Edits to a minibinder against a PadR family regulator

The target is a PadR family transcriptional regulator from the Terrabacteria group.

Target sequence: MYVDILILAELTSQPYHGYELKRRVERILGGTVTINANQLYPTLRRFEEMGAVSREVERQLGKPDRHIYSITDRGLEVLQDLLQDFPPEIARSDAEFGSRVAYFHLLEPRARLAILTTREQALRHHLQHLEQSQKLVSENNASQLFYVAHFLSFQQQQLQHELAWLSSLIKEVETR

Starting binder: MTREKEKEVKEIVREYLKENGLDPSAKVYAYLNPEKGVVWIRISSNIFFAVSSNYDRDELYKELRKVLAKYYLRRR

The predicted pose of the binder on its target:
Amino acid sequence: MYVDILILAELTSQPYHGYELKRRVERILGGTVTINANQLYPTLRRFEEMGAVSREVERQLGKPDRHIYSITDRGLEVLQDLLQDFPPEIARSDAEFGSRVAYFHLLEPRARLAILTTREQALRHHLQHLEQSQKLVSENNASQLFYVAHFLSFQQQQLQHELAWLSSLIKEVETR
Amino acid sequence: MTREKEKEVKEIVREYLKENGLDPSAKVYAYLNPEKGVVWIRISSNIFFAVSSNYDRDELYKELRKVLAKYYLRRR
């Protein structure tokens, strides 16, 4: 879903050629997403068939023609559906979460809060499971588990930091 | 017309999920394109397929059985 979101959402600002769209999509989440032509163009074709994207031909002198892609009113609807659809089974995915946060300006506050609280619940469950693992490692008291314990401590700190950030962002959304 | 047909497709899909003991809480989306004569259907995050907008219930059920069998076999 996040690739579909990134493609449609970038087209909300202006029309783009396919190669421009690829570069923009790959930059949105700090370079953590890659998309190749074998993924991009079939996705654009599907959006065209859905009526979510329109395509125009641009001639180039001495080169193959280029296609310009524009989002339609149907495409805005599809984008809204994708942004708001954040179920627990994808709530731990950084790409699915980040792709939605990046476009919160397209969502109503209620939808933003639903996404944030779903992520928060998923991370609290993960933290609980991680803390159980830390207890088992601590009770074993085996020297070979030193680096596992170190890594679990790092992961705990990451989760606690993100949960604190989520609490702050929830308050920000509630006041805007 | 468009919204009515999209609603009809979603209801048929939800009925199929219920009758076959599949996730009744799954979100279902339908996007009719009258110009192309297709309805694109999304079930949850990763089940996405098209049918002719002139489908009947039996044709949609056949397509659902095919798509969902492939999907649920992979999840085992």

All structures and binding effects described here are computed, not measured.

1. The first candidate applies N33H and W40Y to the starting binder, the initial baseline. Asn33 hydrogen-bonds to the target's Glu49 backbone and rests against Met50, while Trp40 covers target Arg46, Glu49 and Met50 and hydrogen-bonds to Glu49. The variant is predicted to lose much of its affinity. No reliable binding pose emerges, so the cause cannot be traced to either edit.

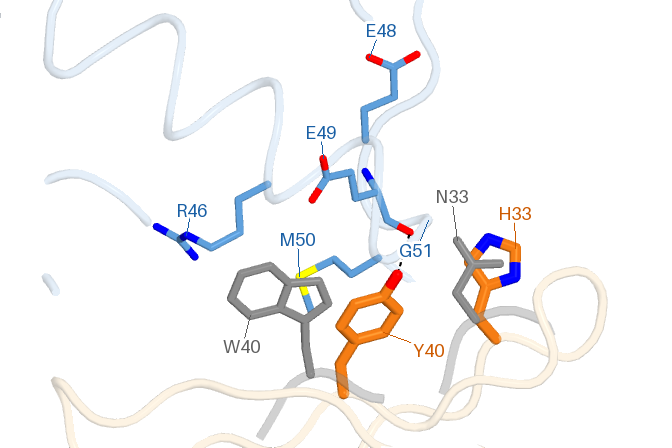
W40Y and N33H near target Arg46, Glu49 and Met50, with old side chains gray, new ones orange and target residues blue. The close-ups each come from a single predicted structure, whose polar contacts are dashed; some don't hold up in repeat predictions, and the text doesn't count them.

2. L32I alters a first-strand residue whose backbone hydrogen-bonds to target Arg74. The edited binder is predicted to grip less tightly. Ile32 keeps that bond, but binder Trp40 loses its hydrogen bond to target Glu49. Branching close to the backbone may shift the strand slightly.

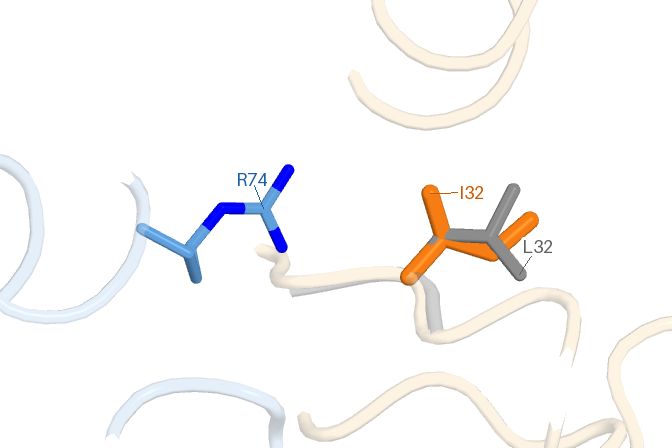
L32I beside target Arg74.

3. Y31W replaces a tyrosine that lies against target Met50, Arg74 and Val78 and hydrogen-bonds to Asp81. There is reason to expect much weaker binding. The candidate has no dependable pose; tryptophan lacks the hydroxyl and may be too bulky for this site.

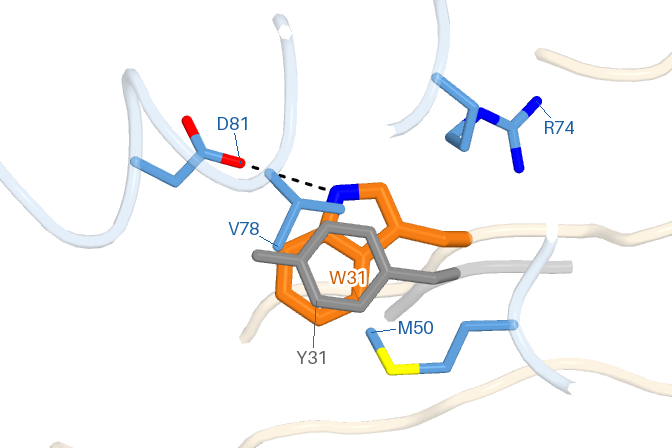
Y31W among target Met50, Arg74, Val78 and Asp81.

4. T2I changes a helix residue that grazes target Arg74, and S45G a loop residue resting on target Met1. The pair is a predicted gain for binding, and both edits enter the baseline. Ile2 remains marginal and Gly45 makes no stable contact, but binder Ser44 takes over from Tyr29 in hydrogen-bonding to target Asp85. Glycine may let the loop settle differently, although its effect is not isolated.

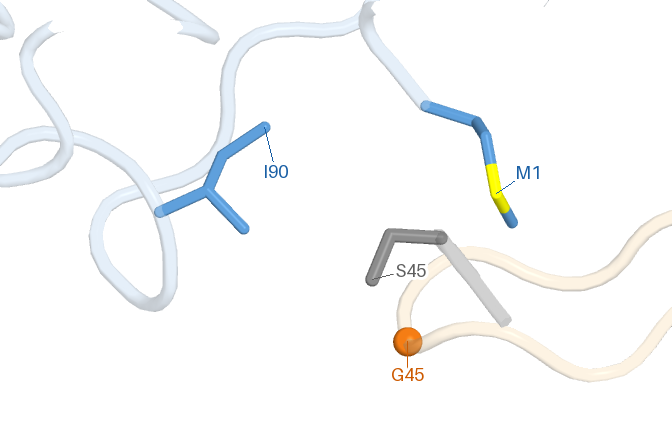
S45G near target Met1 and Ile90.

5. E6T removes a glutamate that forms a salt bridge with target Arg74 and lies near the like-charged Glu77; K36R changes a lysine that brushes target Glu49. The variant is expected to lose affinity. Arg36 pairs with target Glu48, but Thr6 has no lasting contact and binder Arg3 loses its salt bridge to Glu77. The new ion pair apparently does not offset the losses along the binder's first helix.

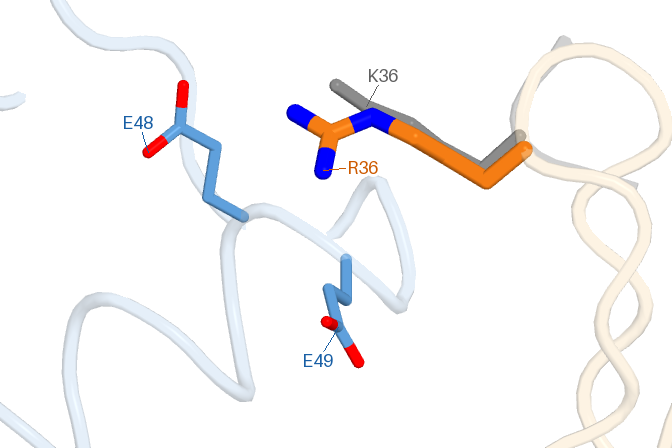
K36R beside target Glu48 and Glu49.

6. I47D edits a loop isoleucine with no consistent target contact. This form is predicted to hold the target more tightly and becomes the baseline. Asp47 hydrogen-bonds to the target's Met1 backbone, despite the nearby negative charge of target Asp4. The binder's Gly45 backbone also bonds to Asp85, and its Phe48 reaches Leu82, suggesting a better-seated loop.

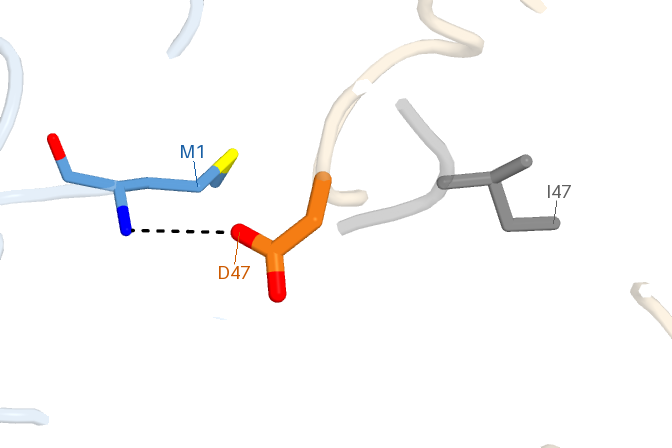
I47D near target Met1, with the old binder superimposed on the new pose.

7. L32E changes the residue backbone-bonded to target Arg74, and F48Q removes a ring lying against target Arg46, Met50 and Leu82. Binding is expected to be much weaker. Glu32 retains the backbone bond and Gln48 hydrogen-bonds to target Asp4 and Arg46, but the ring's packing and the Gly45 bond to Asp85 disappear. Polar contacts probably substitute poorly on this largely hydrophobic patch, though Glu32 may also contribute.

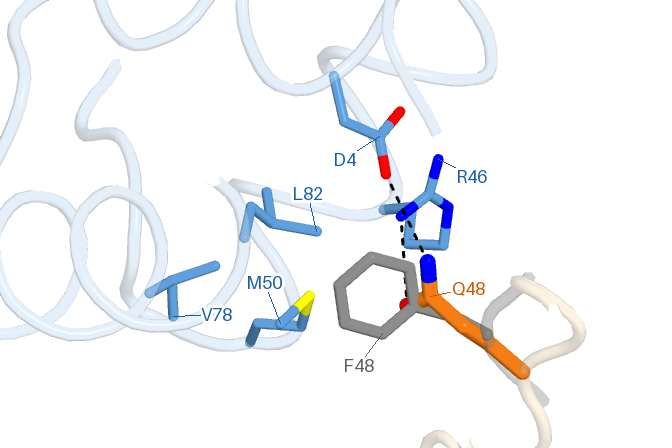
F48Q among target Asp4, Arg46, Met50 and Leu82.

8. N33S shortens the asparagine that engages target Glu49 and Met50, and G45A adds a methyl group to the glycine bonded to target Asp85. Together they are a predicted loss for binding. Ser33 only skims the target. Ala45 meets target Pro87 and Ile90, but binder residues 44 and 45 give up their bonds to Asp85, which returns to Tyr29. Either the shorter reach or the rearranged loop could be responsible.

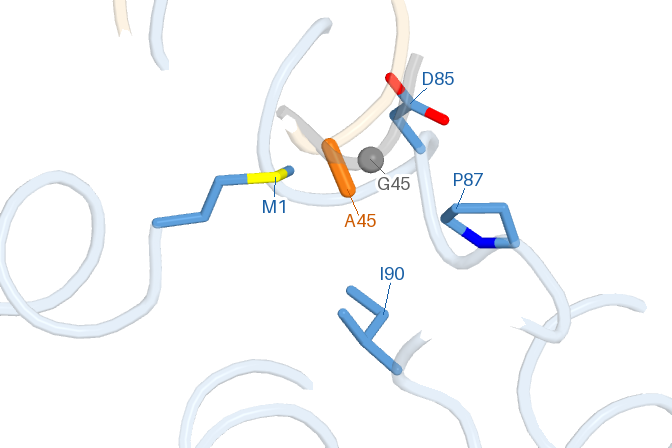
G45A near target Asp85, Pro87 and Ile90.

9. W40M replaces the tryptophan spanning target Arg46, Glu49 and Met50, and D47V the aspartate bonded to target Met1. The variant is predicted to lose affinity sharply. Met40 still touches Arg46 and Met50 but leaves Glu49, and Val47 makes no persistent contact. The loop's Gly45–Asp85 and Phe48–Leu82 contacts also lapse. Neither new side chain can supply its predecessor's hydrogen bond, which plausibly contributes.

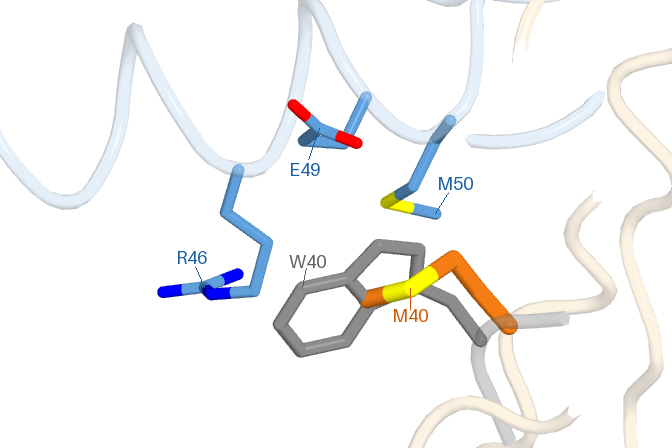
W40M against target Arg46, Glu49 and Met50.

10. D47E lengthens the aspartate bonded to target Met1, and F48Y adds a hydroxyl to the ring on target Arg46, Met50 and Leu82. The modelled grip is about as tight as before, and the baseline stands. Tyr48 covers Arg46 and Met50 but not Leu82, Glu47 has no stable contact, and the Gly45 bond to Asp85 is lost. These contacts thus appear dispensable here, perhaps because an aromatic ring remains at position 48.

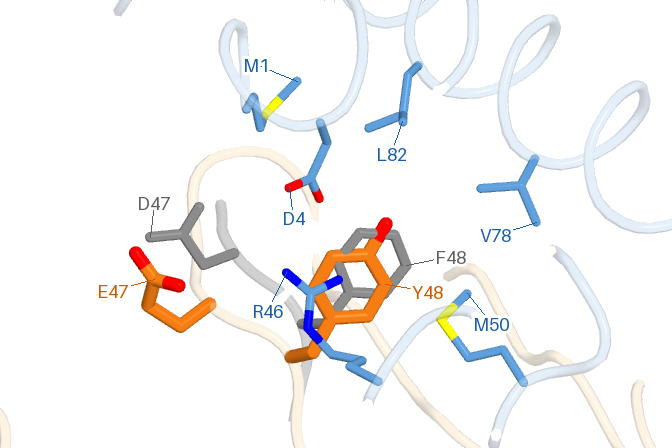
F48Y and D47E near target Met1, Asp4, Arg46, Met50 and Leu82.

11. M1S edits the binder's first residue, which has no regular target contact, and N46G a loop asparagine that grazes the target's Met1. There is reason to expect stronger binding, and both edits join the baseline. Neither position gains a contact, but binder Arg42 now rests on target Met1, and Asp47 is no longer close to target Asp4. A more flexible loop may relieve that repulsion, though the edits are not tested separately.

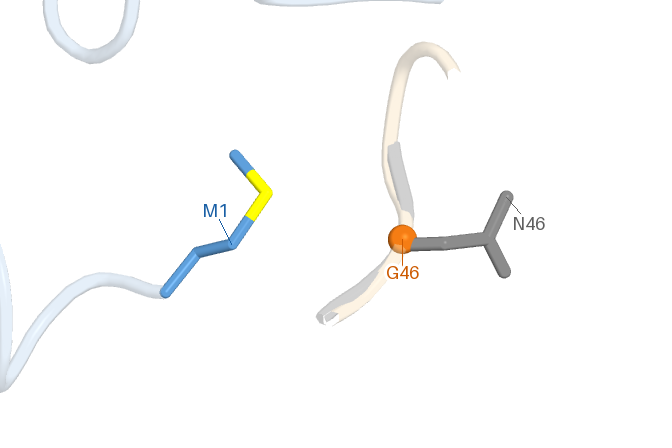
N46G beside target Met1.

12. Y29K removes a ring lying on target Asp81 and Asp85, and F48R the ring on target Arg46, Met50 and Leu82. The pair is a large predicted loss for binding. No credible pose results. Losing aromatic packing at both sites is a possible cause, as is placing a positive charge near Arg46.

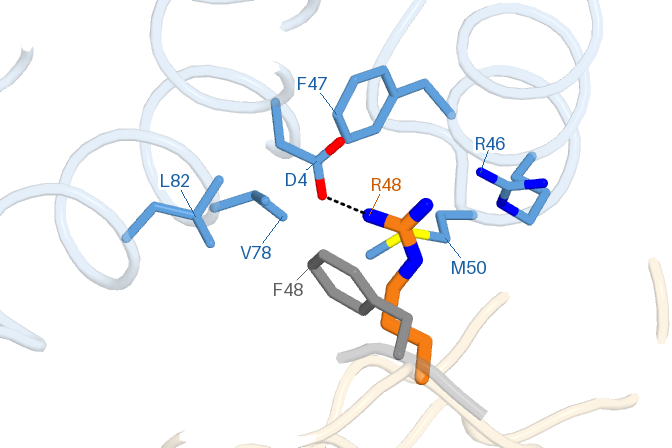
F48R among target Arg46, Met50, Val78 and Leu82.

13. N33Q extends the side chain that bonds to the target's Glu49 backbone and touches Met50. This variant is expected to lose affinity. Gln33 keeps Met50 but not the hydrogen bond, while binder Val38 loses its contact with Glu49 and Trp40 its bond to that residue. The amide seems to need asparagine's exact reach.

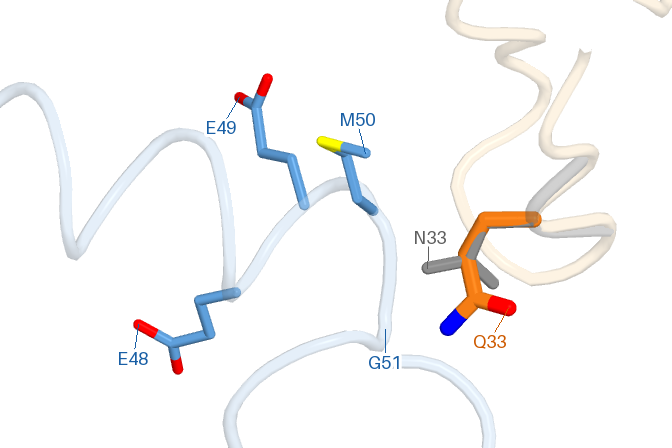
N33Q beside target Glu49 and Met50.

14. R42F replaces an arginine that lies along target Met1, Leu82 and Asp85 and forms a salt bridge with Asp85; G45W replaces the glycine bonded to that same aspartate. The predicted grip is looser. Phe42 retains Met1 and Leu82, but Trp45 finds no steady partner. Both positions release Asp85, the likely cost.

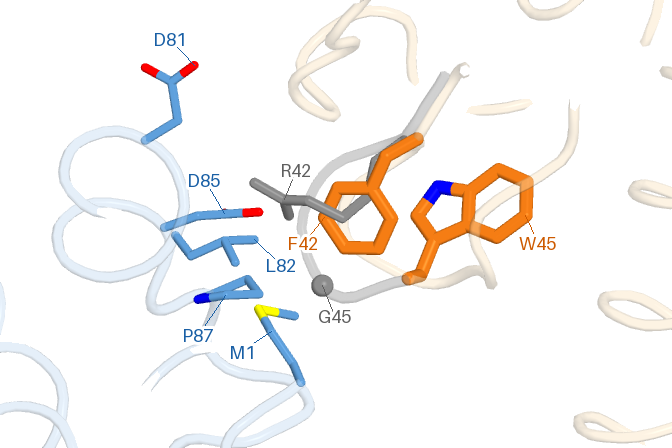
R42F and G45W near target Met1, Leu82 and Asp85.

15. Y29K replaces the tyrosine on target Asp81 and Asp85, while N33Y replaces the asparagine bonded to the target's Glu49 backbone. There is reason to expect far weaker binding. Lys29 forms a salt bridge with Asp81, and Tyr33 lies against target Glu49, Met50 and Gly51 without the hydrogen bond. Binder Val38 and Arg42 lose contact with Glu49 and Met1, respectively. The new contacts apparently cannot replace the original fit.

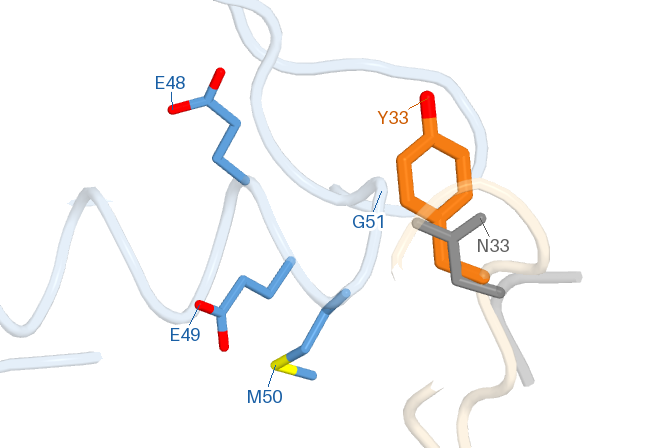
N33Y beside target Glu49, Met50 and Gly51.

16. R42G removes the arginine spanning target Met1, Leu82 and Asp85, and S44R replaces the serine hydrogen-bonded to Asp85. The combination is a large predicted loss for binding. Arg44 forms its own salt bridge with Asp85 and touches target Pro87, but Gly42 contributes no stable contact. Target Glu49 loses its contacts with binder Lys36 and Val38 and its bond to Trp40. Moving the charge seems not to replace Arg42's packing and may shift the whole binder.

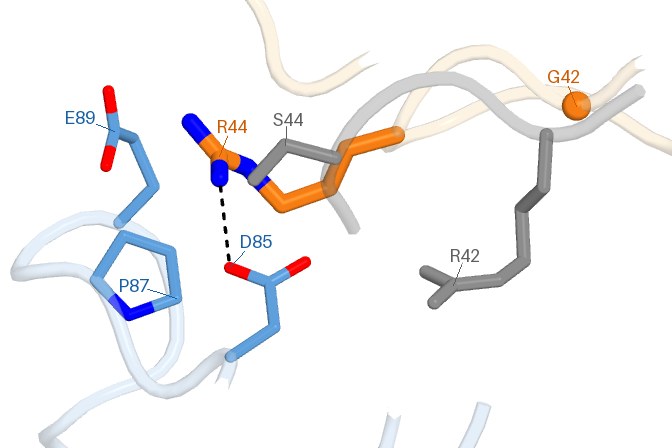
S44R and R42G near target Asp85 and Pro87, with the old binder superimposed on the new pose.

The best design is candidate 11, which carries M1S, T2I, S45G, N46G and I47D. It is predicted to bind far better than the starting binder, with a confidently modelled interface.

Final binder: SIREKEKEVKEIVREYLKENGLDPSAKVYAYLNPEKGVVWIRISGGDFFAVSSNYDRDELYKELRKVLAKYYLRRR

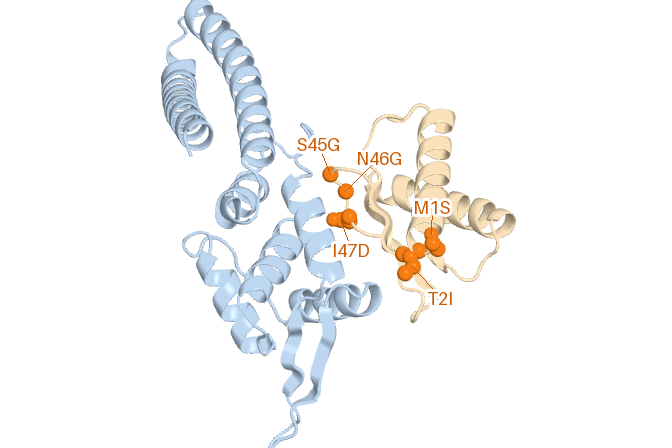
The final complex, with the target pale blue, the binder pale orange and side chains that differ from the start as orange spheres.

The predictions favor aromatic side chains around the target's Met50: binder Tyr31, which also bonds to Asp81; Trp40, which also bonds to Glu49; and phenylalanine, or possibly tyrosine, at 48. They favor asparagine at 33 for the target's Glu49 backbone, and Glu6 and the Leu32 backbone for target Arg74. Around target Asp85, they favor binder Tyr29, Arg42 and Ser44, followed by a loop with glycines at 45 and 46 and an acidic residue at 47. They argue against enlarging Tyr31 or resizing Asn33 and, on the evidence of paired edits, against trading interface rings for polar or charged side chains, adding bulk at 45, or giving up established packing for a new salt bridge.